The target was a DUF4326 domain-containing protein, possibly a single domain of it.

Target sequence: MPERIQRKRSKGWRMPEGAIYVGRPSKWGSPFVVGAVADRRYMGLVEQLVIYDRAHSVELYRDWLMNPVTCFMTGFYAMHPKLLDLTELRGHDLVCWCPLDQPCHADVLLELANGDH

Starting nanobody (VHH), numbered sequentially along the chain: EVQLAESGGGLVEPGGSLRLSCAASGRTDDIYIMGWGRQAPGKQRELVATISDDGYTFYVDSVKGRFTISRDNAKNTVYLQMNSLKPEDTAVYYCNAENLVDGAFEPDSWGQGTQVTVSS

In silico complex, binder last:
């Protein structure tokens, strides 16, 4: 069963073989940084959203991946998620910086890449 | 607080090259990502390229193959080598930096910008 792995800077830590780094600035990285403002664009309307905690960031990331008509602008990101092929992640452990006891966008990627739909 | 100082902008003919530099100072210990955005007159600021302190990179499609980002971690400096410049690359280029603290990214910092003009 694929798992989330916390990347560390500690001496001796190394990327597990076969794992995929899904943090910034890779294409899998979340554009939704806690404390930043995201501009959601939907059907010609623009809404500013303040990202107030990790759970909110993860919720926005899920929304971003699952709604092809919505485009988010956060800092300098303008990518639309429909260009991501989640099958690339199927069966792989995913690595990011987030502590394992905290919400992380990698949990969304694990769910969507490995789930039956 | 992080201070960012861009340099290397200028006027160049189409097909020419420029190299931008950006030095970070102040609270630099937690800078994980450095990069470049640009803003053309009348347009929104857009991403150009980013690089992490351990070598992960991103480029916007319009510059792939023409621009190369690199970084000197010891100097807290990021570089953007811009080759095969086109009039469409004319913009103010902004350096940015993003901190990673305790497994969380913080909102990024931006420099004051350096003008790049490509004219035929």
């Amino acid at each position: 069963m694929p798992e989330r792995i916390q990347r560390k800077r500690s001496k001796g830590w190394r990327m597990p073989e076969g794992a995929i780094y899904v943090g910034r600035p890779s294409k899998w990285g979340s554009p939704f940084v806690v404390g930043a403002v995201a501009d959601r664009r939907y059907m010609g309307l623009v809404e500013q959203l303040v990202i107030y905690d990790r759970a909110h960031s993860v919720e926005l990331y899920r929304d971003w991946l699952m709604n092809p008509v919505t485009c988010f602008m956060t800092g300098f990101y303008a990518m639309h998620p429909k260009l991501l092929d989640l099958t690339e992640l199927r069966g792989h452990d995913l690595v990011c910086w987030c502590p394992l006891d905290q919400p992380c966008h990698a949990d969304v990627l694990l769910e969507l890449a490995n789930g039956d739909h | 607080e992080v201070q960012l100082a861009e340099s290397g902008g200028g006027l160049v003919e189409p097909g020419g090259s420029l190299r931008l530099s950006c030095a970070a100072s102040g609270r630099t210990d937690d800078i994980y990502i450095m990069g470049w955005g640009r803003q053309a007159p009348g347009k929104q600021r857009e991403l150009v390229a980013t690089i992490s302190d351990d070598g992960y990179t991103f480029y916007v499609d319009s510059v792939k193959g023409r621009f190369t980002i690199s970084r000197d971690n010891a100097k807290n400096t990021v570089y953007l080598q811009m080759n095969s410049l086109k009039p469409e690359d004319t913009a103010v280029y902004y350096c940015n930096a993003e901190n990673l603290v305790d497994g969380a990214f913080e909102p990024d910092s931006w420099g004051q910008g350096t003008q790049v003009t490509v004219s035929s």

All structures and binding outcomes here came from computational prediction, and none was measured.

Think of N96T+L100M as a predicted downgrade to binding. In the starting design, the binder's Leu100 in CDR3 lay against the target's Trp97, while its Asn96 only grazed the target's Phe76. The variant could not be placed on the target reliably. Flexible methionine may have fitted the tryptophan less well than leucine, but the two changes could not be separated. The starting design remained the current lead.

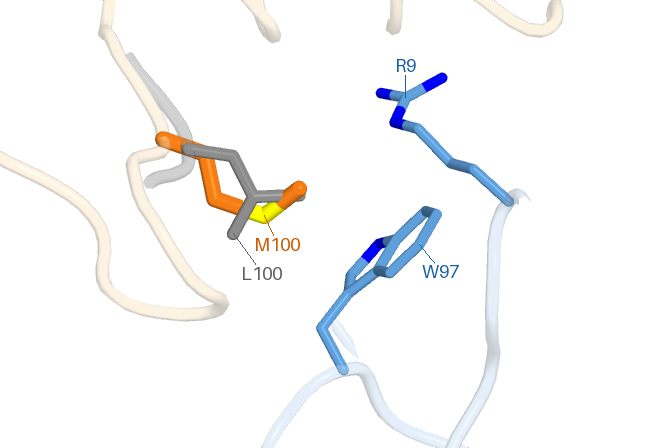
L100M beside the target's Arg9 and Trp97, with the old side chain in gray, the new one in orange and target residues in blue. Each close-up shows one of several predicted models, with close polar atoms joined by dashes; the text goes by what most predictions agree on, which may be fewer bonds.

Once Y32F was introduced, the predicted interaction with the target weakened. The binder's Tyr32, in CDR1, had rested on the target's Trp97, and with phenylalanine there the complex had no dependable model. Only the hydroxyl was removed, which suggested that this position needed a polar tip as well as a ring. The change was dropped.

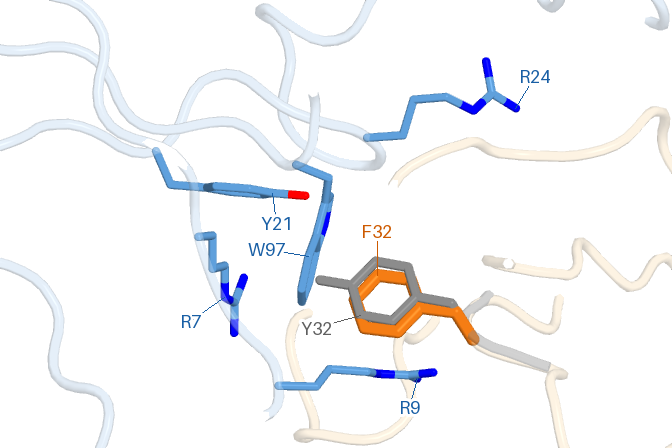
Y32F with the target's Arg7, Arg9, Tyr21, Arg24 and Trp97.

Y56L was examined next, and predicted binding was enhanced by it. The binder's Tyr56, in CDR2, had touched the target's Arg7, Tyr21 and Pro25. Leucine kept only the Tyr21 contact, while the binder's framework Arg45 gained one with the target's Phe76. A smaller hydrophobic side chain may have let the nanobody settle more comfortably, although the contacts alone did not explain the gain. This variant became the current lead.

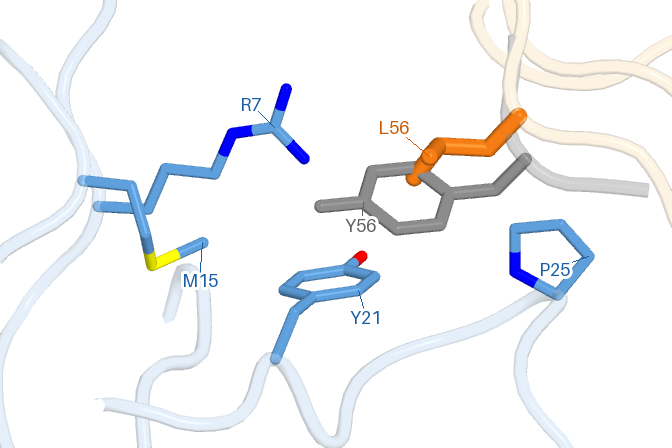
Y56L with the target's Arg7, Met15, Tyr21 and Pro25.

With L100Y+F105L, affinity was expected to fall sharply. Both CDR3 residues had packed against the target's Trp97, and the binder's Phe105 also reached the target's Arg24 and Val33. No trustworthy binding arrangement emerged for the variant. Exchanging aliphatic for aromatic at one position and the reverse at the other probably spoiled the fit around the tryptophan. Neither change was kept.

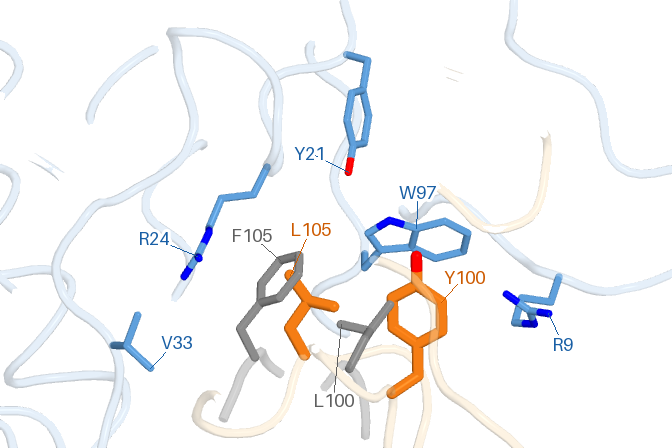
L100Y+F105L with the target's Arg9, Tyr21, Arg24, Val33 and Trp97.

F58E+E98D amounted to a large downgrade in predicted binding. In the current lead, the binder's Phe58 in CDR2 brushed the target's Pro25, and its Glu98 in CDR3 formed a salt bridge with the target's Arg24. The variant's placement was uncertain. Aspartate keeps the charge but has a shorter reach, and glutamate is a poor partner for a proline ring, so either change could have contributed. Both were discarded.

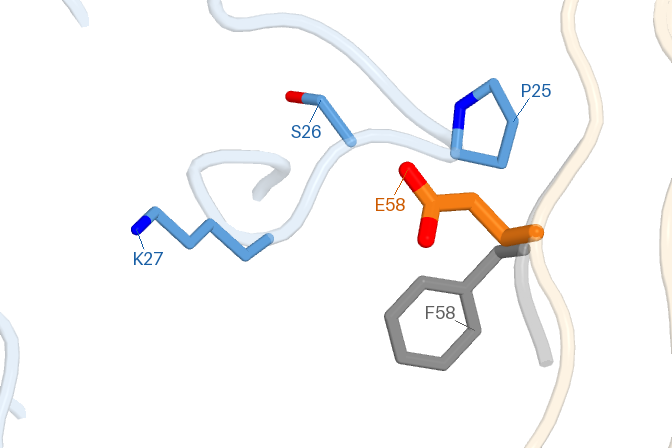
F58E with the target's Pro25, Ser26 and Lys27.

Once Y32F+A104R was introduced, the modelled interaction weakened. In the current lead, the binder's Tyr32 hydrogen-bonded to the target's Arg7 and lay against its Arg9 and Trp97; phenylalanine retained only the Trp97 contact. In CDR3, Ala104 had hardly reached the target's helical Arg54. The new arginine packed against that residue and the target's Val34, but brought two positive charges close together. The lost hydrogen bond and the repulsion were both plausible costs, and the lead was unchanged.

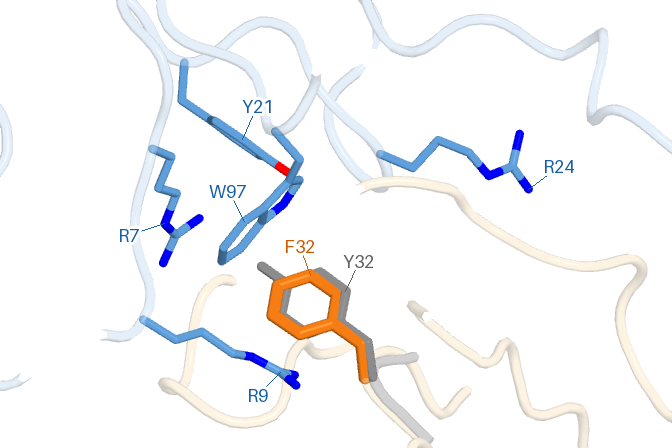
Y32F with the target's Arg7, Arg9, Tyr21, Arg24 and Trp97.

S52V was examined on its own, and it greatly diminished predicted binding. The binder's Ser52, in CDR2, had only skimmed the target's Pro25, whereas valine packed against it. The binder's Tyr32 gained a hydrogen bond to the target's Trp97, but its Leu56 lost contact with the target's Tyr21. The branched side chain may have displaced CDR2 from its place around the proline. Serine was retained.

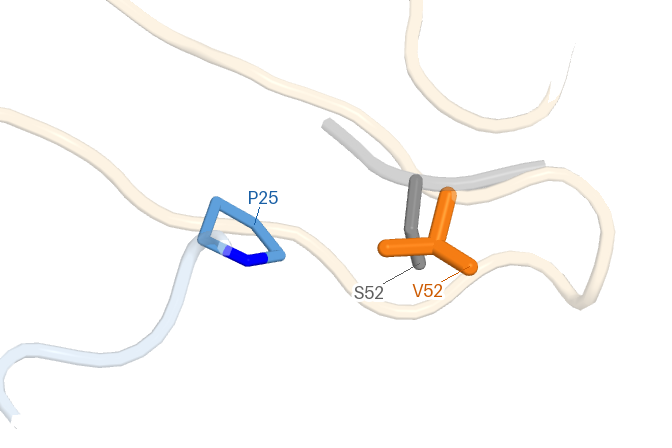
S52V with the target's Pro25.

In the case of L56Y+E98D, expected affinity dropped steeply. The binder gave up the leucine that touched the target's Tyr21 and shortened the acid that paired with the target's Arg24, and no convincing complex was predicted. Restoring Tyr56 made this simply the starting design plus E98D. Since that design had a defined interface, the result pointed to aspartate, probably too short to reach the arginine well. The current lead stood.

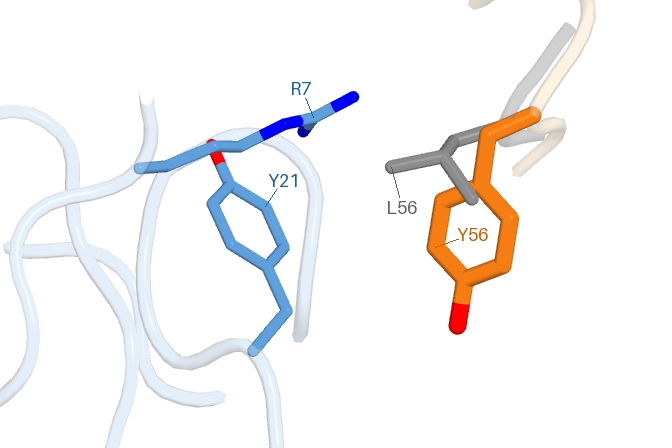
L56Y, laid onto the earlier design's pose, with the target's Arg7 and Tyr21.

Think of Y32F+T50Y as a major predicted downgrade. The binder's Phe32 still lay against the target's Arg9 and Trp97 but could not hydrogen-bond to its Arg7. In CDR2, tyrosine pressed on the target's Pro25, which Thr50 had touched only lightly. As with Val52, added bulk against this proline accompanied a poorer result, possibly through crowding, though the missing hydroxyl at position 32 may have shared the blame. Neither change was carried forward.

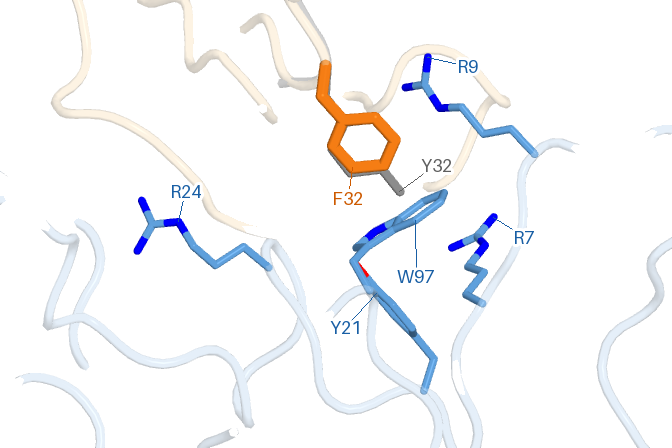
Y32F with the target's Arg7, Arg9, Tyr21, Arg24 and Trp97.

Once G103T was introduced, the predicted interaction became much weaker. The binder's Gly103, in CDR3, had sat at the fringe of the target's Arg54, Trp97, Cys98 and Pro99. With threonine, the nanobody had no well-defined position on the target. Branching right next to the backbone may have suited this loop poorly, but the contacts could not confirm that. The change was set aside.

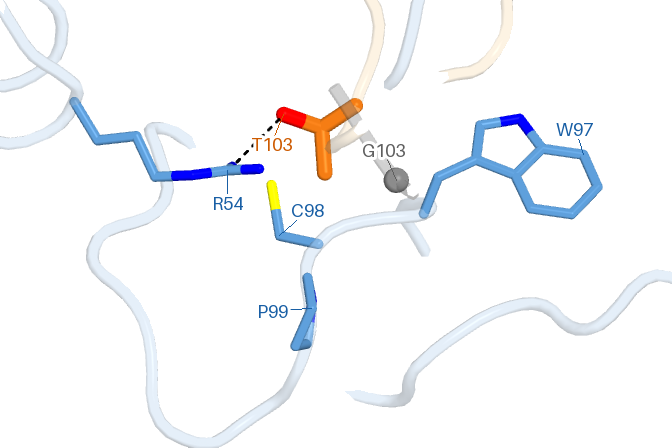
G103T with the target's Arg54, Trp97, Cys98 and Pro99.

S52M+E98S was examined next, and predicted binding was greatly diminished. Methionine put a long side chain where the binder's Ser52 had skimmed the target's Pro25. Serine at position 98 had neither the charge nor the length of the glutamate that engaged the target's Arg24. The modelled complex was unreliable, leaving crowding and lost reach as possible causes. The lead stayed as it was.

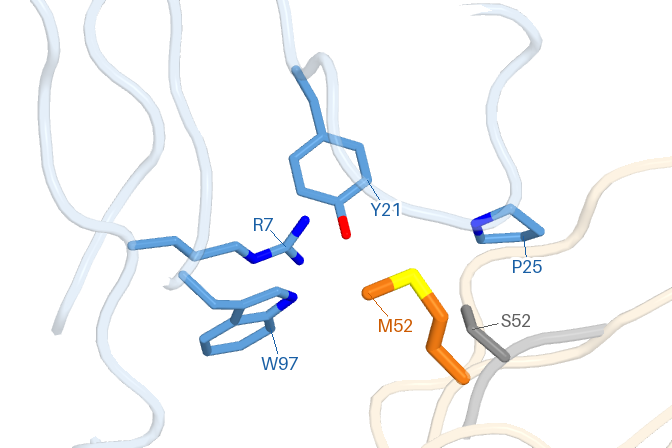
S52M with the target's Arg7, Tyr21, Pro25 and Trp97.

With A104R+F105Y, affinity was predicted to decrease substantially. The binder's Tyr105 kept phenylalanine's packing on the target's Arg24 and Val33 and added hydrogen bonds to the target's Tyr21 and Arg24 backbone, but lost contact with its Trp97. The binder's Gly103 backbone also gained a hydrogen bond to the target's Arg54, yet the new Arg104 again put a positive charge near that arginine. The added bonds apparently did not offset the repulsion, the altered packing or the cost of burying a hydroxyl. Both changes were dropped.

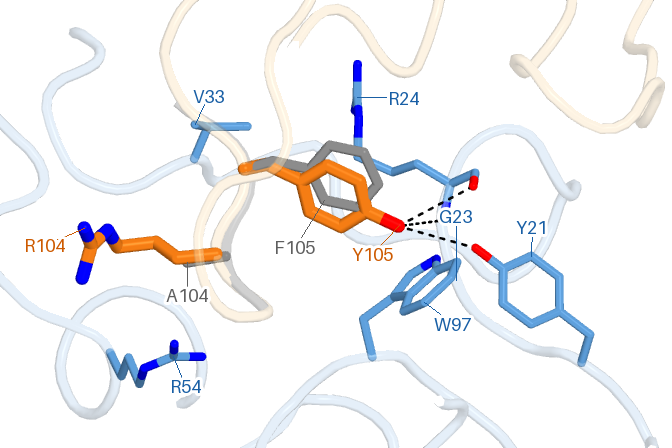
A104R+F105Y with the target's Tyr21, Gly23, Arg24, Val33, Arg54 and Trp97.

S52T+D54V came out as a severe downgrade to predicted binding. Valine removed the CDR2 carboxylate through which the binder's Asp54 paired with the target's Arg7, while threonine enlarged the binder's Ser52 beside the target's Pro25. The variant could not be positioned with confidence. Losing the salt bridge was a likely cost, and threonine is branched like the valine that had fared badly at position 52. Neither was kept.

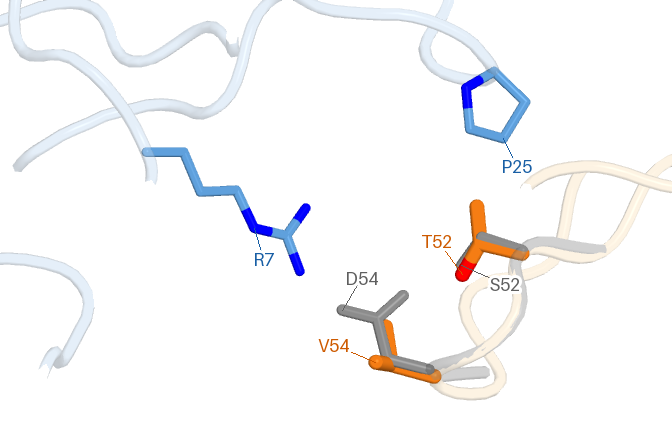
S52T+D54V, laid onto the earlier design's pose, with the target's Arg7 and Pro25.

Once N96L+E98Q was introduced, the predicted interaction strengthened. Neither asparagine nor leucine at the binder's position 96 made a lasting contact. Gln98 replaced glutamate's salt bridge to the target's Arg24 with hydrogen bonds to both that arginine and the target's Tyr77, while the binder's Phe105 lost its contact with the target's Trp97. Glutamine matches glutamate in length, so reach and hydrogen bonding may have mattered more than charge, although an indirect contribution from Leu96 remained possible. The variant became the current lead, with both changes added to Y56L.

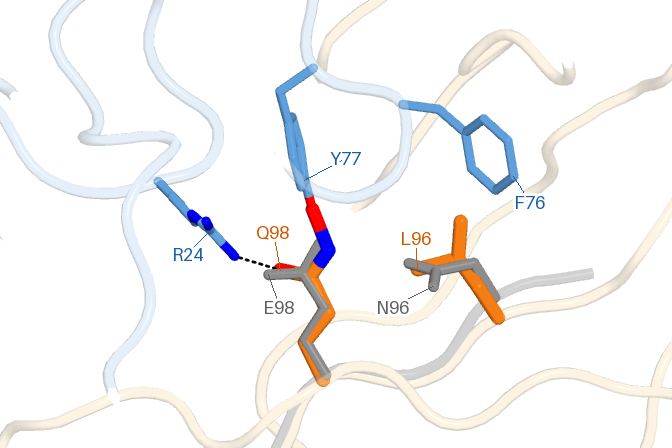
N96L+E98Q with the target's Arg24, Phe76 and Tyr77.

Y32M+G103K was then examined, and it strongly diminished predicted binding. Methionine lacked both the ring and the hydroxyl with which the binder's Tyr32 had engaged the target's Trp97 and Arg7. Lysine placed a positive charge where the binder's Gly103 had been close to the target's Arg54. No credible arrangement was found, and either change might have been responsible. Both were discarded.

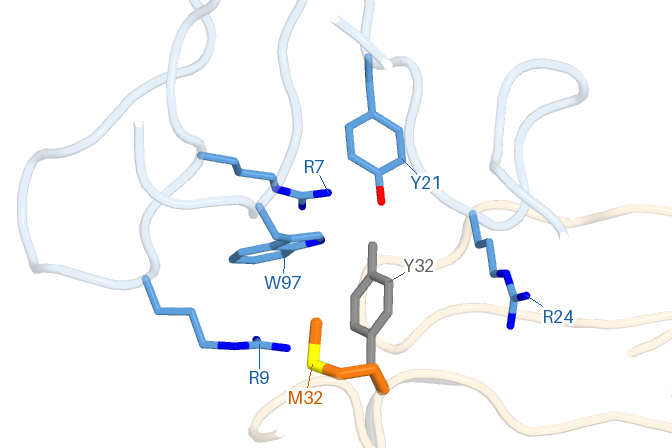
Y32M, laid onto the earlier design's pose, with the target's Arg7, Arg9, Tyr21, Arg24 and Trp97.

In the case of D53Y+D54K, expected affinity fell a long way. The binder's Asp53 and Asp54, in CDR2, had formed salt bridges with the target's Arg9 and Arg7, respectively. The variant removed both acids and put a positive charge in their place, and its position on the target was unresolved. This basic loop of the target probably needed an acidic partner. Both aspartates were retained.

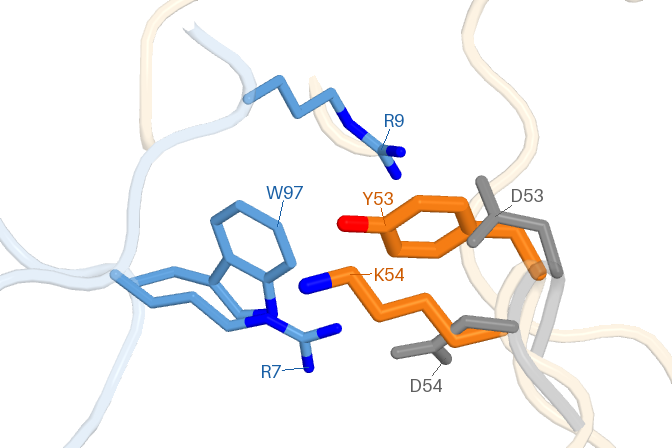
D53Y+D54K with the target's Arg7, Arg9 and Trp97.

Think of L96N+G103Y as a predicted upgrade to binding. The binder's position 96 returned to asparagine, still without a persistent contact, and Tyr103 packed against the target's Trp97, which glycine had only grazed. The binder's Phe105 regained that tryptophan and its Phe58 met the target's Lys27, while its Asp102 lost a backbone hydrogen bond to the target's Arg54. Unlike threonine or lysine, tyrosine offered a flat aromatic surface to the tryptophan. That was a plausible source of the gain, though it was not tested alone. The variant became the current lead.

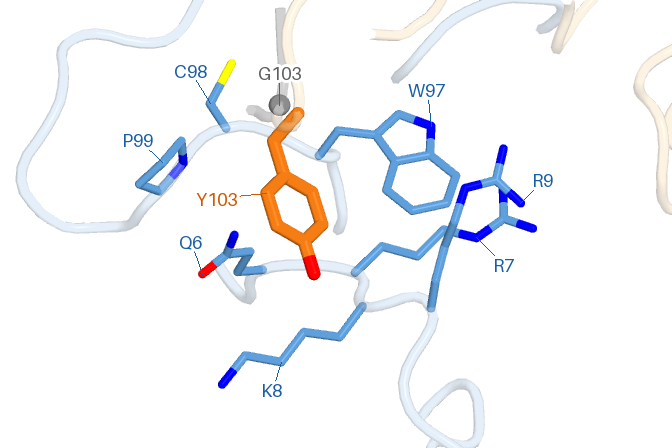
G103Y with the target's Gln6, Arg7, Lys8, Arg9, Trp97, Cys98 and Pro99.

That variant was the best overall. It carried Y56L+E98Q+G103Y, had a confidently modelled interface and was predicted to bind far better than the starting design.

Final sequence: EVQLAESGGGLVEPGGSLRLSCAASGRTDDIYIMGWGRQAPGKQRELVATISDDGLTFYVDSVKGRFTISRDNAKNTVYLQMNSLKPEDTAVYYCNAQNLVDYAFEPDSWGQGTQVTVSS

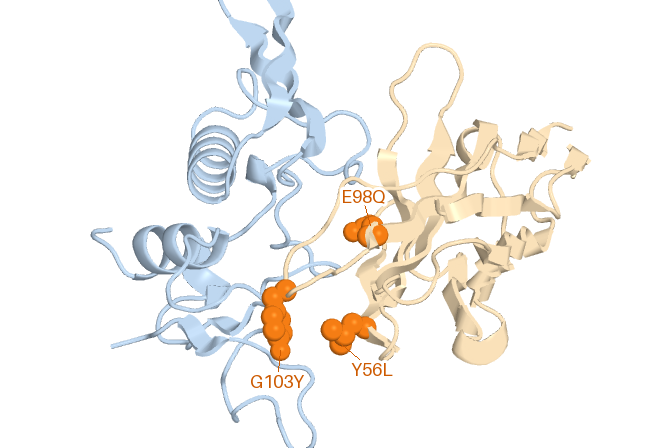
The whole final complex, with the target in pale blue, the binder in pale orange and side chains that differ from the start as orange spheres.

Overall, the predictions favored a binder that surrounded the target's Trp97 with aromatic and hydrophobic side chains: Tyr32, Leu100, Tyr103 and Phe105. They also favored polar partners for the target's arginines, with Asp54 and the Tyr32 hydroxyl serving Arg7, Asp53 serving Arg9, and Gln98 and Asp108 serving Arg24. Position 98 appeared to need the reach of glutamine or glutamate, but not necessarily a charge.

Around the target's Tyr21 and Pro25, the favored binder had leucine at 56, small residues at 50 and 52, and further packing from Ile33 and Phe58. Its Arg45 and Leu47 formed backbone hydrogen bonds with the target's Gly75, Leu47 covered the target's Phe76 and Tyr77, and Thr50 hydrogen-bonded to that tyrosine. The binder's Pro107 rested on the target's Gly35 and Ala36. Several of these binder positions were never varied, so their importance was inferred from the model alone.

The predictions argued against removing the binder's Tyr32 hydroxyl, enlarging Ser52, shortening residue 98 or placing threonine at 103. On the evidence of paired changes, they also disfavored replacing Leu100, Phe105 or the CDR2 aspartates, and bringing positive charge near the target's Arg7 or Arg54.